# Designing a minibinder for a PilT domain-containing protein

The site on this gammaproteobacterial PilT domain-containing protein poses a mixed chemical problem. Its strands offer backbone hydrogen bonds, its nonpolar side chains need cover from water, and its loops carry several acidic groups. A 70-residue binder has to accommodate all of these at once.

Target: MELLDDPTSEIYFSLASLWEIAIKSSLGKPDFDIDVEALEQGLIQVGCRMLAIELPHILKQAQYPFIHRDPFDRLLMAQAEVENVFFMTADTMILKYQKPYIIDVRSYKN

Starting binder: QRILIRVSYDDFISDEKLTASLTREEKERVFRRYLAEVLLEAAKSGALRLSPAIEKRLVREIEAVKAARQ

Structure prediction before any mutation:
Amino acid sequence: MELLDDPTSEIYFSLASLWEIAIKSSLGKPDFDIDVEALEQGLIQVGCRMLAIELPHILKQAQYPFIHRDPFDRLLMAQAEVENVFFMTADTMILKYQKPYIIDVRSYKN
Amino acid sequence: QRILIRVSYDDFISDEKLTASLTREEKERVFRRYLAEVLLEAAKSGALRLSPAIEKRLVREIEAVKAARQ
Repeated sequence: MELLDDPTSEIYFSLASLWEIAIKSSLGKPDFDIDVEALEQGLIQVGCRMLAIELPHILKQAQYPFIHRDPFDRLLMAQAEVENVFFMTADTMILKYQKPYIIDVRSYKN
Repeated sequence: QRILIRVSYDDFISDEKLTASLTREEKERVFRRYLAEVLLEAAKSGALRLSPAIEKRLVREIEAVKAARQ
């Protein structure tokens, strides 16, 4: 049976992403008003797990070149590198870094 | 295998003026639908292996948004 031979993936989302969304909502933009607690619960309901922010993640992102201007993108990349997990994204700016652990969700091939 | 997905509002917005007209509840549903589509697309491509229960929940999320727009 294929499922017994192919264990399910462990899917994470970062506390850093929830933090970024909360900041954008707190800035009062009328078109960006997300209930972050509801979003977190929805992600958990679909089987995702939250990846907390730890000191090694912070230290790693500080080593990246300053040309990475988005602090949340830097932290996400650092979390993936430190935790030795793949980082799946559709963001073309992030994909341009061409790191072996970064996967384009829309063009992955077996 | 362990995968960190990027959760970002910018990844789903294709027309900021269109999304600006949505209520908070509608934005949350559209955002949740986007996330479900990304996960299902990744499963189709082989980047993820999802349990049947999770796949069913993701399909329900997408269908719920479509029903709300009728």

Every structure and binding outcome here is computed, not measured. Each candidate is made from the best design so far, called the reference, and compared with it.

## 1. S8D

Binder Ser8 lies in the loop after the first strand and makes no steady target contact. Is the target predicted to be bound less tightly after S8D?

No, more tightly, and the swap is kept. Asp8 sits near target Asp91, a like charge, so its own contacts do not explain the gain. Nearby, binder Tyr9 gains a hydrogen bond to the backbone of target Asp31, and binder Asp10 meets target Phe32. The aspartate may help by shaping the loop.

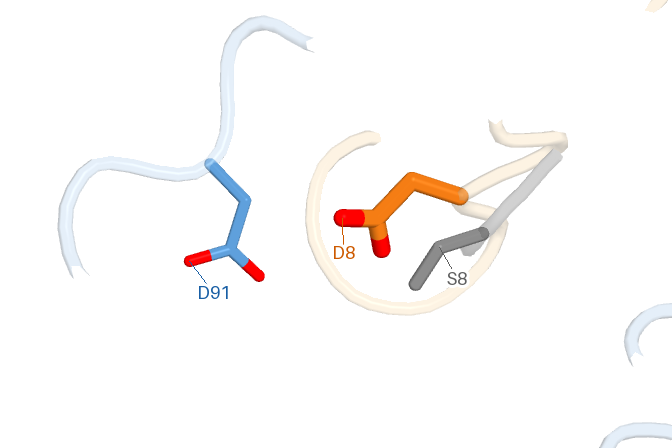
S8D near target Asp91, with the old side chain gray, the new one orange and target residues blue. Here and below, any dashes link polar atoms that lie close in one sampled model; some don't hold up in repeat predictions, and the text doesn't count them.

## 2. K27R

Binder Lys27, in the second helix, forms salt bridges with target Asp31 and Asp33. Does the K27R variant bind more tightly than the reference in the model?

Yes, predicted binding is tighter, and Arg27 carries forward. It keeps the Asp31 bridge and trades the other for a hydrogen bond to the Asp33 backbone. Arginine's broad guanidinium group probably suits a loop offering both carboxylates and backbone carbonyls.

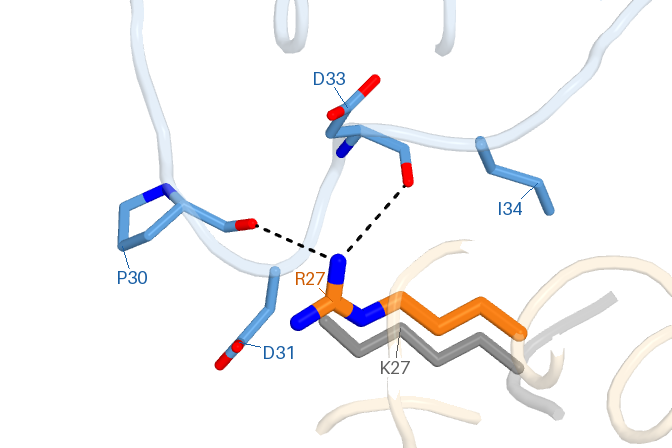
K27R beside target Pro30, Asp31, Asp33 and Ile34.

## 3. R2D

In the binder's first strand, Arg2 lies against target Glu10, Tyr12 and Val85, hydrogen-bonds to the Glu83 backbone, and pairs backbones with Phe86. Does R2D improve or worsen predicted binding?

It worsens it greatly, and the swap is dropped. The model cannot place this candidate with confidence, so its contacts are unknown. Aspartate plausibly lacks the reach for this packing and brings negative charge close to two target glutamates.

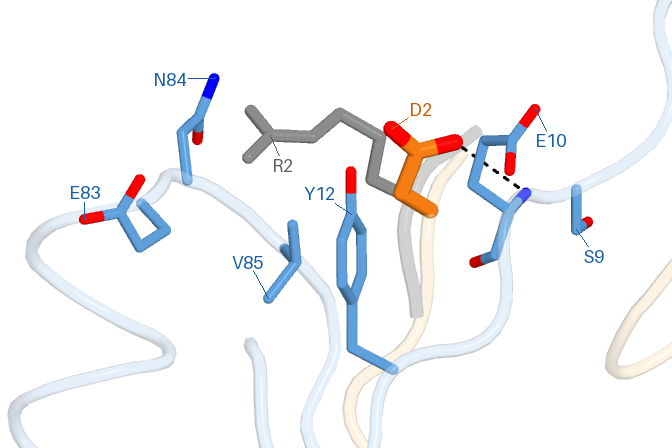
R2D with target Glu10, Tyr12, Glu83 and Val85 among the residues drawn.

## 4. I3V and L4A

Binder Ile3 pairs backbones with target Glu10 and Tyr12 and touches Met88. Binder Leu4 continues the strand pairing with target Phe86 and Met88, and nestles among Tyr12, Phe13, Ser14, Leu51 and Phe87. Should we expect a looser hold after I3V and L4A together?

Yes, predicted binding is far weaker, with no reliable arrangement of the complex. Neither swap is kept. Shrinking leucine to alanine could leave a hydrophobic cavity, but this candidate cannot separate the two effects.

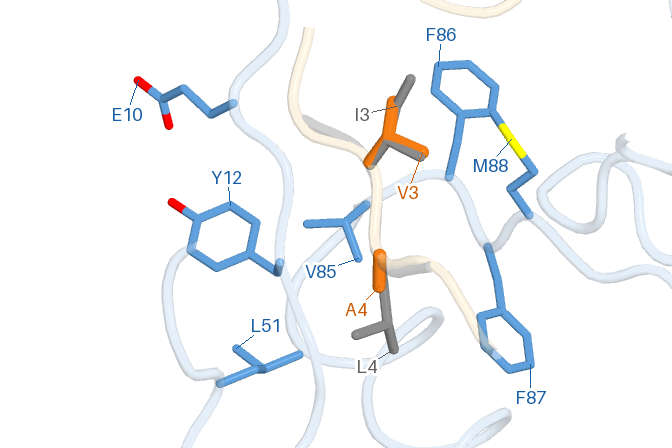
I3V and L4A near target Glu10, Tyr12, Leu51, Phe87 and Met88.

## 5. D8H

Binder Asp8 sits close to the similarly charged target Asp91. Is the D8H variant predicted to bind more tightly than the reference?

No, it is predicted to bind far more weakly, and Asp8 stays. No trustworthy pose emerges. Removing the like charge is evidently not enough; perhaps the bulky ring disturbs a loop that accommodates serine or aspartate.

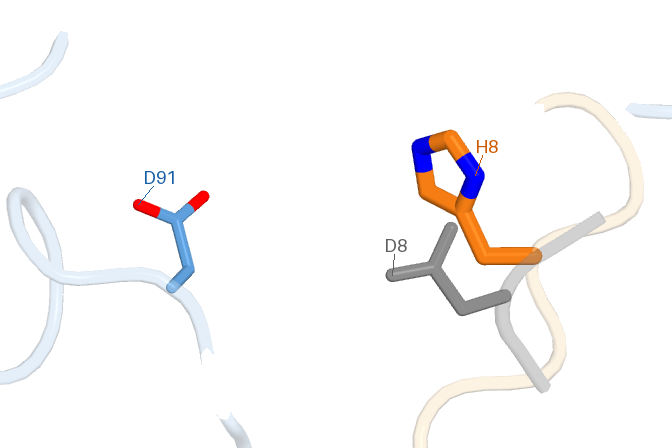
D8H near target Asp91.

## 6. R57K

Binder Arg57, in the third helix, rests against target Val46. Can you tell whether R57K helps or hurts modelled binding?

It hurts considerably, so Arg57 remains. Lys57 still touches Val46 and carries the same charge. The contacts leave this large predicted loss unexplained.

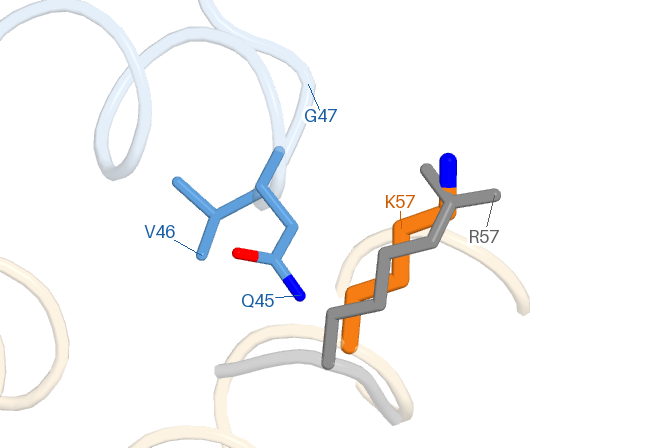
R57K beside target Gln45, Val46 and Gly47.

## 7. D8E

D8E lengthens binder Asp8, the loop residue near target Asp91, by one methylene group. Will the modelled complex hold together less tightly?

Yes, far less tightly, and its geometry becomes uncertain. The swap is discarded. Since glutamate keeps the charge and fares badly, as histidine does, the benefit of aspartate probably depends on its short side chain.

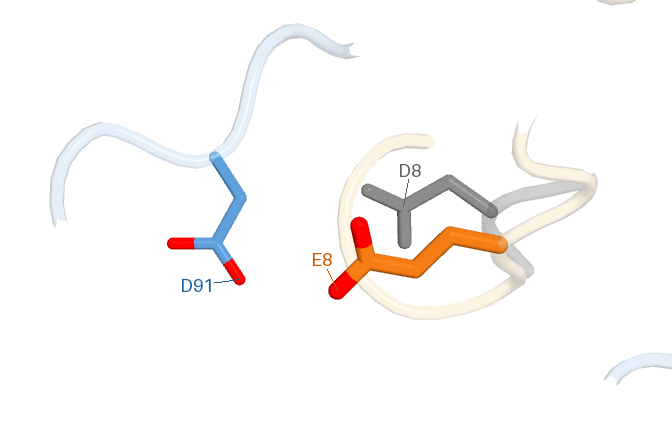
D8E near target Asp91.

## 8. R49W

Binder Arg49, in the loop before the third helix, forms a salt bridge with target Asp6 and uses its backbone to hydrogen-bond to target Ser9. Does the R49W variant have higher predicted affinity than the reference?

No, it is essentially unchanged, and the reference stands. Trp49 loses the salt bridge but keeps the bonds to Ser9, suggesting that the backbone does the important work here.

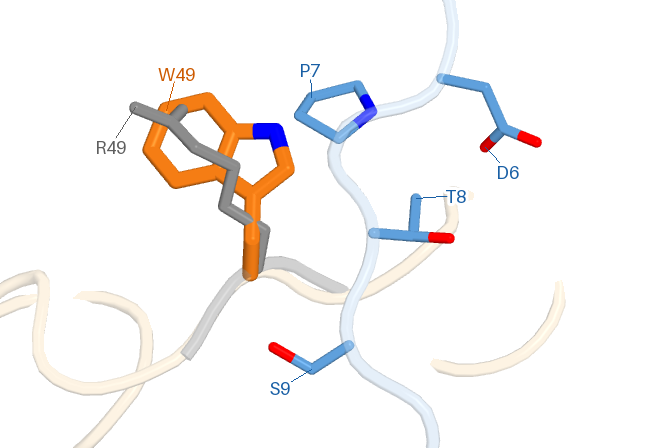
R49W alongside target Asp6, Pro7, Thr8 and Ser9.

## 9. V7L

Binder Val7, just past the first strand, touches target Phe13. Is V7L expected to improve or worsen binding?

Neither; it looks neutral in the model, and Val7 stays. Leu7 additionally reaches target Ser17, Ile21 and Leu43, while binder Arg27 loses its bridge to target Asp31. There seems to be room for leucine, but gains and losses may cancel.

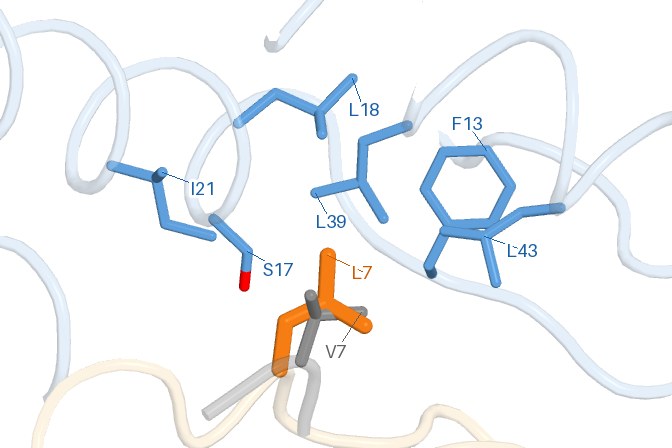
V7L facing target Phe13, Ser17, Ile21 and Leu43.

## 10. D8E and R27M

Binder Asp8 neighbors target Asp91, while binder Arg27 bridges to target Asp31 and hydrogen-bonds to the Asp33 backbone. Will predicted binding weaken after D8E and R27M together?

Yes, sharply, and the model finds no convincing placement. Both swaps are dropped. D8E alone already causes such a loss, so this candidate says little about methionine.

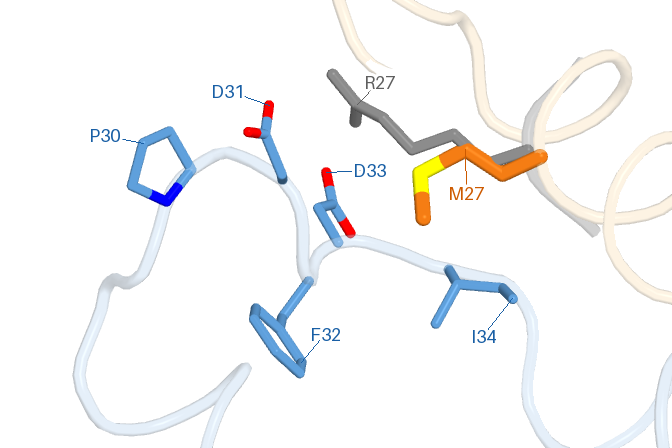
R27M near target Asp31, Phe32, Asp33 and Ile34, with the variant laid onto the earlier design's pose.

## 11. I54Y

Binder Ile54, in the third helix, sits against target Gly47. Is the I54Y variant a tighter predicted binder than the reference?

No, a much weaker one, and Ile54 is retained. Tyr54 adds packing with target Ile11 and Val46 and a hydrogen bond to the Val46 backbone. However, binder Ile3, Arg6 and Tyr9 each lose a contact. The large ring may push the binder out of its preferred position.

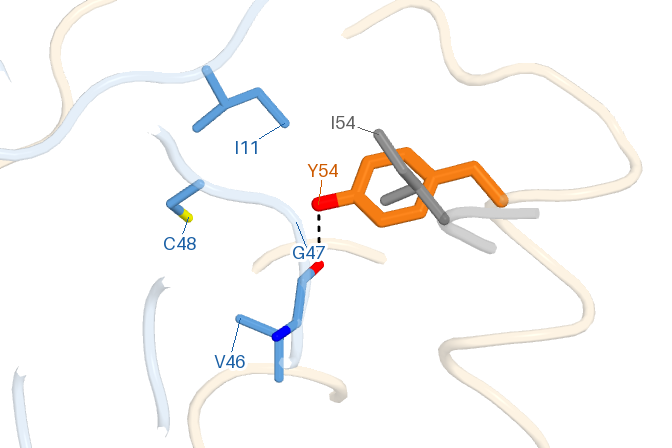
I54Y among target Ile11, Val46, Gly47 and Cys48.

## 12. R24Q

Binder Arg24, in the second helix, lies against target Asp33 and forms a salt bridge with it. Which way does R24Q move predicted binding?

Steeply downward, so Arg24 stays. Gln24 hydrogen-bonds to the Asp33 backbone but cannot pair charges. Binder Arg27 shifts its bridge from target Asp31 to Asp33, and binder Glu28 approaches the like charge of target Asp35. This acidic loop appears to be better served by two positive partners.

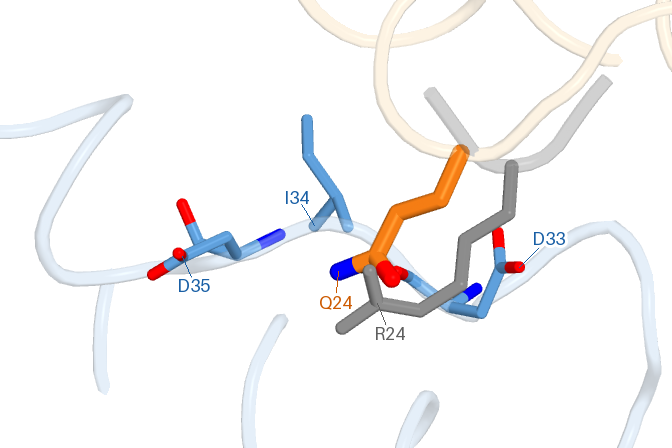
R24Q beside target Asp33, Ile34 and Asp35.

## 13. I3V and V38R

Binder Ile3 pairs with the backbone of target Glu10 and Tyr12 and contacts Met88. Binder Val38, in the second helix, only grazes target Val105. Is the target expected to be held less tightly after I3V and V38R?

No, more tightly in the model, and both swaps enter the reference. Val3 preserves the strand pairing but loses Met88, while Arg38 has no steady partner. Elsewhere, binder Leu4 gains target Leu76. The contacts give no clear cause, and neither swap can take sole credit. Because valine is tolerated here, L4A becomes the likelier culprit in candidate 4.

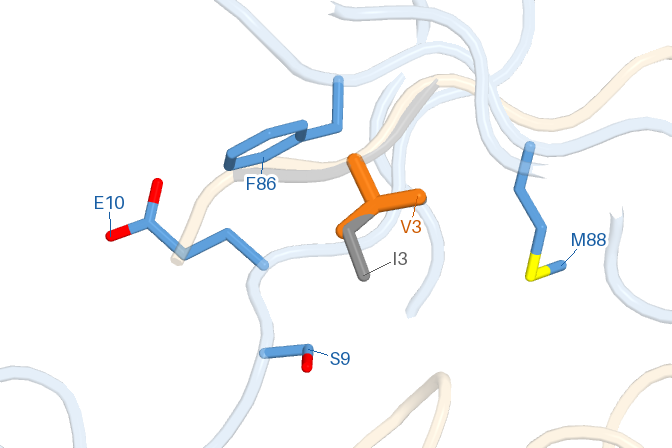
I3V near target Ser9, Glu10, Phe86 and Met88.

## 14. L48I

Binder Leu48, in the loop after the second helix, leans on target Met88. Does the L48I variant bind more tightly in the calculation?

No, predicted binding is about the same, and Leu48 stays. Ile48 keeps Met88 and adds target Ile11. Either isomer seems able to cover this nonpolar patch.

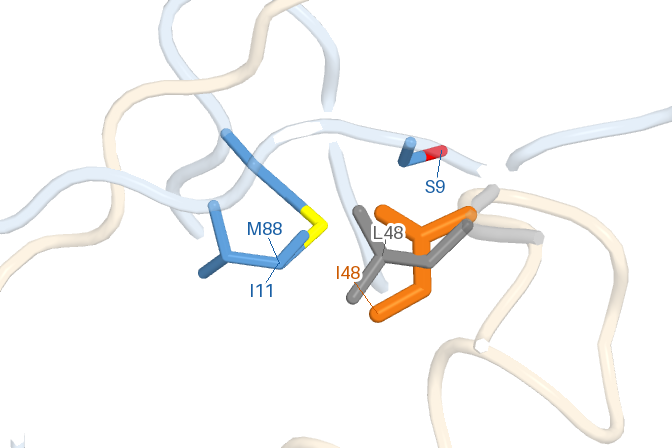
L48I beside target Ser9, Ile11 and Met88.

## 15. R27M

Binder Arg27 now touches target Asp31 and Ile34, with a salt bridge to Asp31. Does R27M on its own improve or worsen predicted binding?

It worsens it, and Arg27 is kept. Met27 settles against target Phe32 and Ile34, but the bridge disappears, and binder Tyr9 and Asp10 lose contacts with the same loop. Nonpolar packing apparently cannot replace arginine's polar interactions.

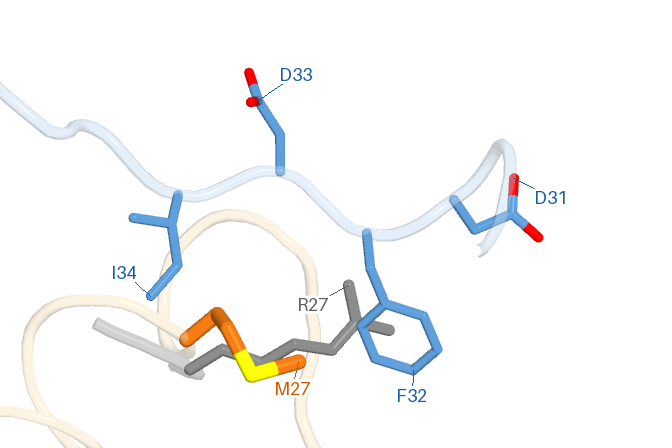
R27M against target Asp31, Phe32, Asp33 and Ile34.

## 16. R49E

In the current reference, binder Arg49 holds target Ser9 through backbone hydrogen bonds. Will the charge reversal R49E loosen predicted binding?

No, the target is held about equally tightly in the model, and Arg49 remains. Glu49 keeps those bonds and touches target Thr8. With arginine, tryptophan and glutamate all performing alike, the side chain seems to matter little.

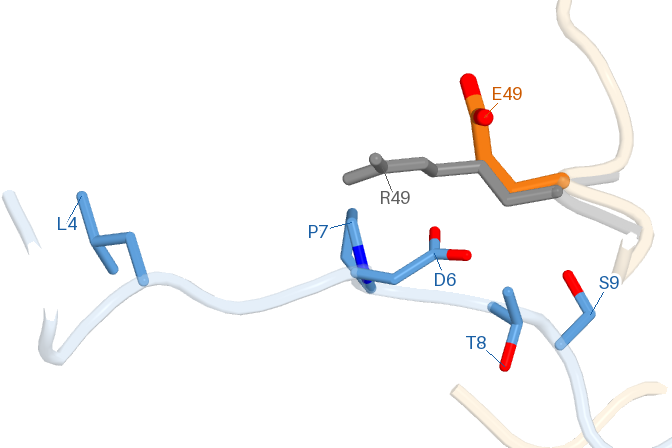
R49E alongside target Asp6, Pro7, Thr8 and Ser9.

## 17. A36Y

Binder Ala36, in the second helix, has no lasting contact with the target. Is the A36Y variant predicted to bind more tightly than the reference?

Yes, predicted binding is tighter, and the swap is kept. Tyr36 lies against target Val46 and hydrogen-bonds to the backbone of Gly42. Binder Leu39 also gains target Ile11, and binder Glu61 bonds to target Gln45. Tyrosine probably spans a gap that alanine leaves open, providing both a nonpolar face and a hydroxyl group.

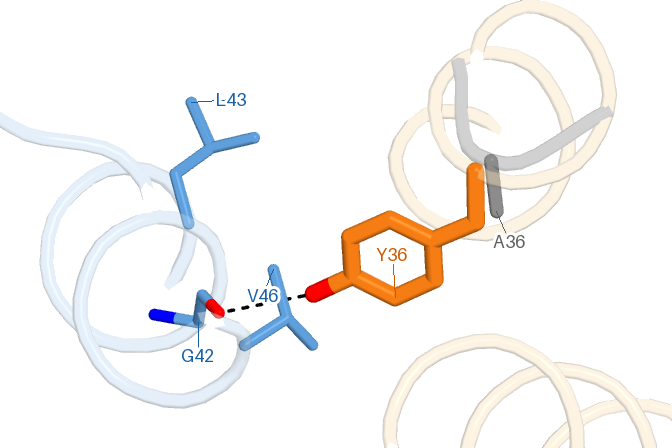
A36Y facing target Gly42, Leu43 and Val46.

## What this target wants from a binder

The best design is candidate 17, which carries I3V, S8D, K27R, A36Y and V38R. Its predicted binding is far better than the starting binder's, and its interface is modelled with confidence.

Final binder: QRVLIRVDYDDFISDEKLTASLTREERERVFRRYLYERLLEAAKSGALRLSPAIEKRLVREIEAVKAARQ

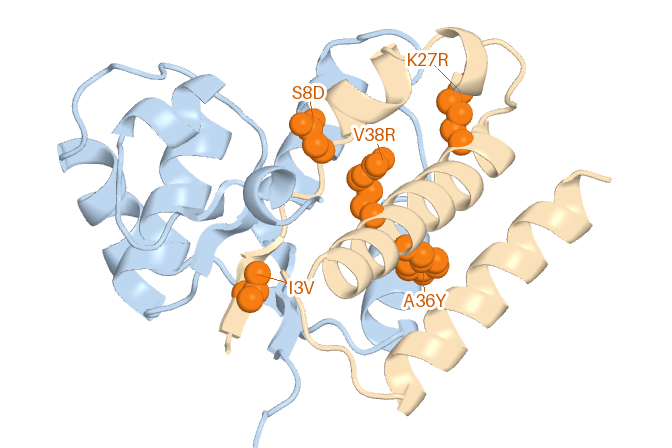
The final complex, with the target pale blue, the binder pale orange and side chains that differ from the start as orange spheres.

The predictions favor a binder strand that pairs with target Glu10 and Tyr12 on one side and Phe86 and Met88 on the other. On that strand, they support a long, positive Arg2 and, less directly, a well-filled hydrophobic site at Leu4. Binder Arg6 bridges target Asp73 and Asp91, though no swap tests it.

They also favor binder Arg24 and Arg27 against target Asp33 and Asp31, a short aspartate at binder position 8, and Tyr36 reaching target Gly42 and Val46. Binder Ile54 and Arg57 are best left in place. Binder positions 7 and 48 accept the similar hydrophobic residues tried, and position 49 accepts very different side chains while its backbone bonds persist.

The predictions argue against aspartate at binder position 2, histidine or glutamate at 8, uncharged replacements at 24 or 27, tyrosine at 54 and lysine at 57. Neither extra contacts nor a conserved charge guarantees better predicted binding.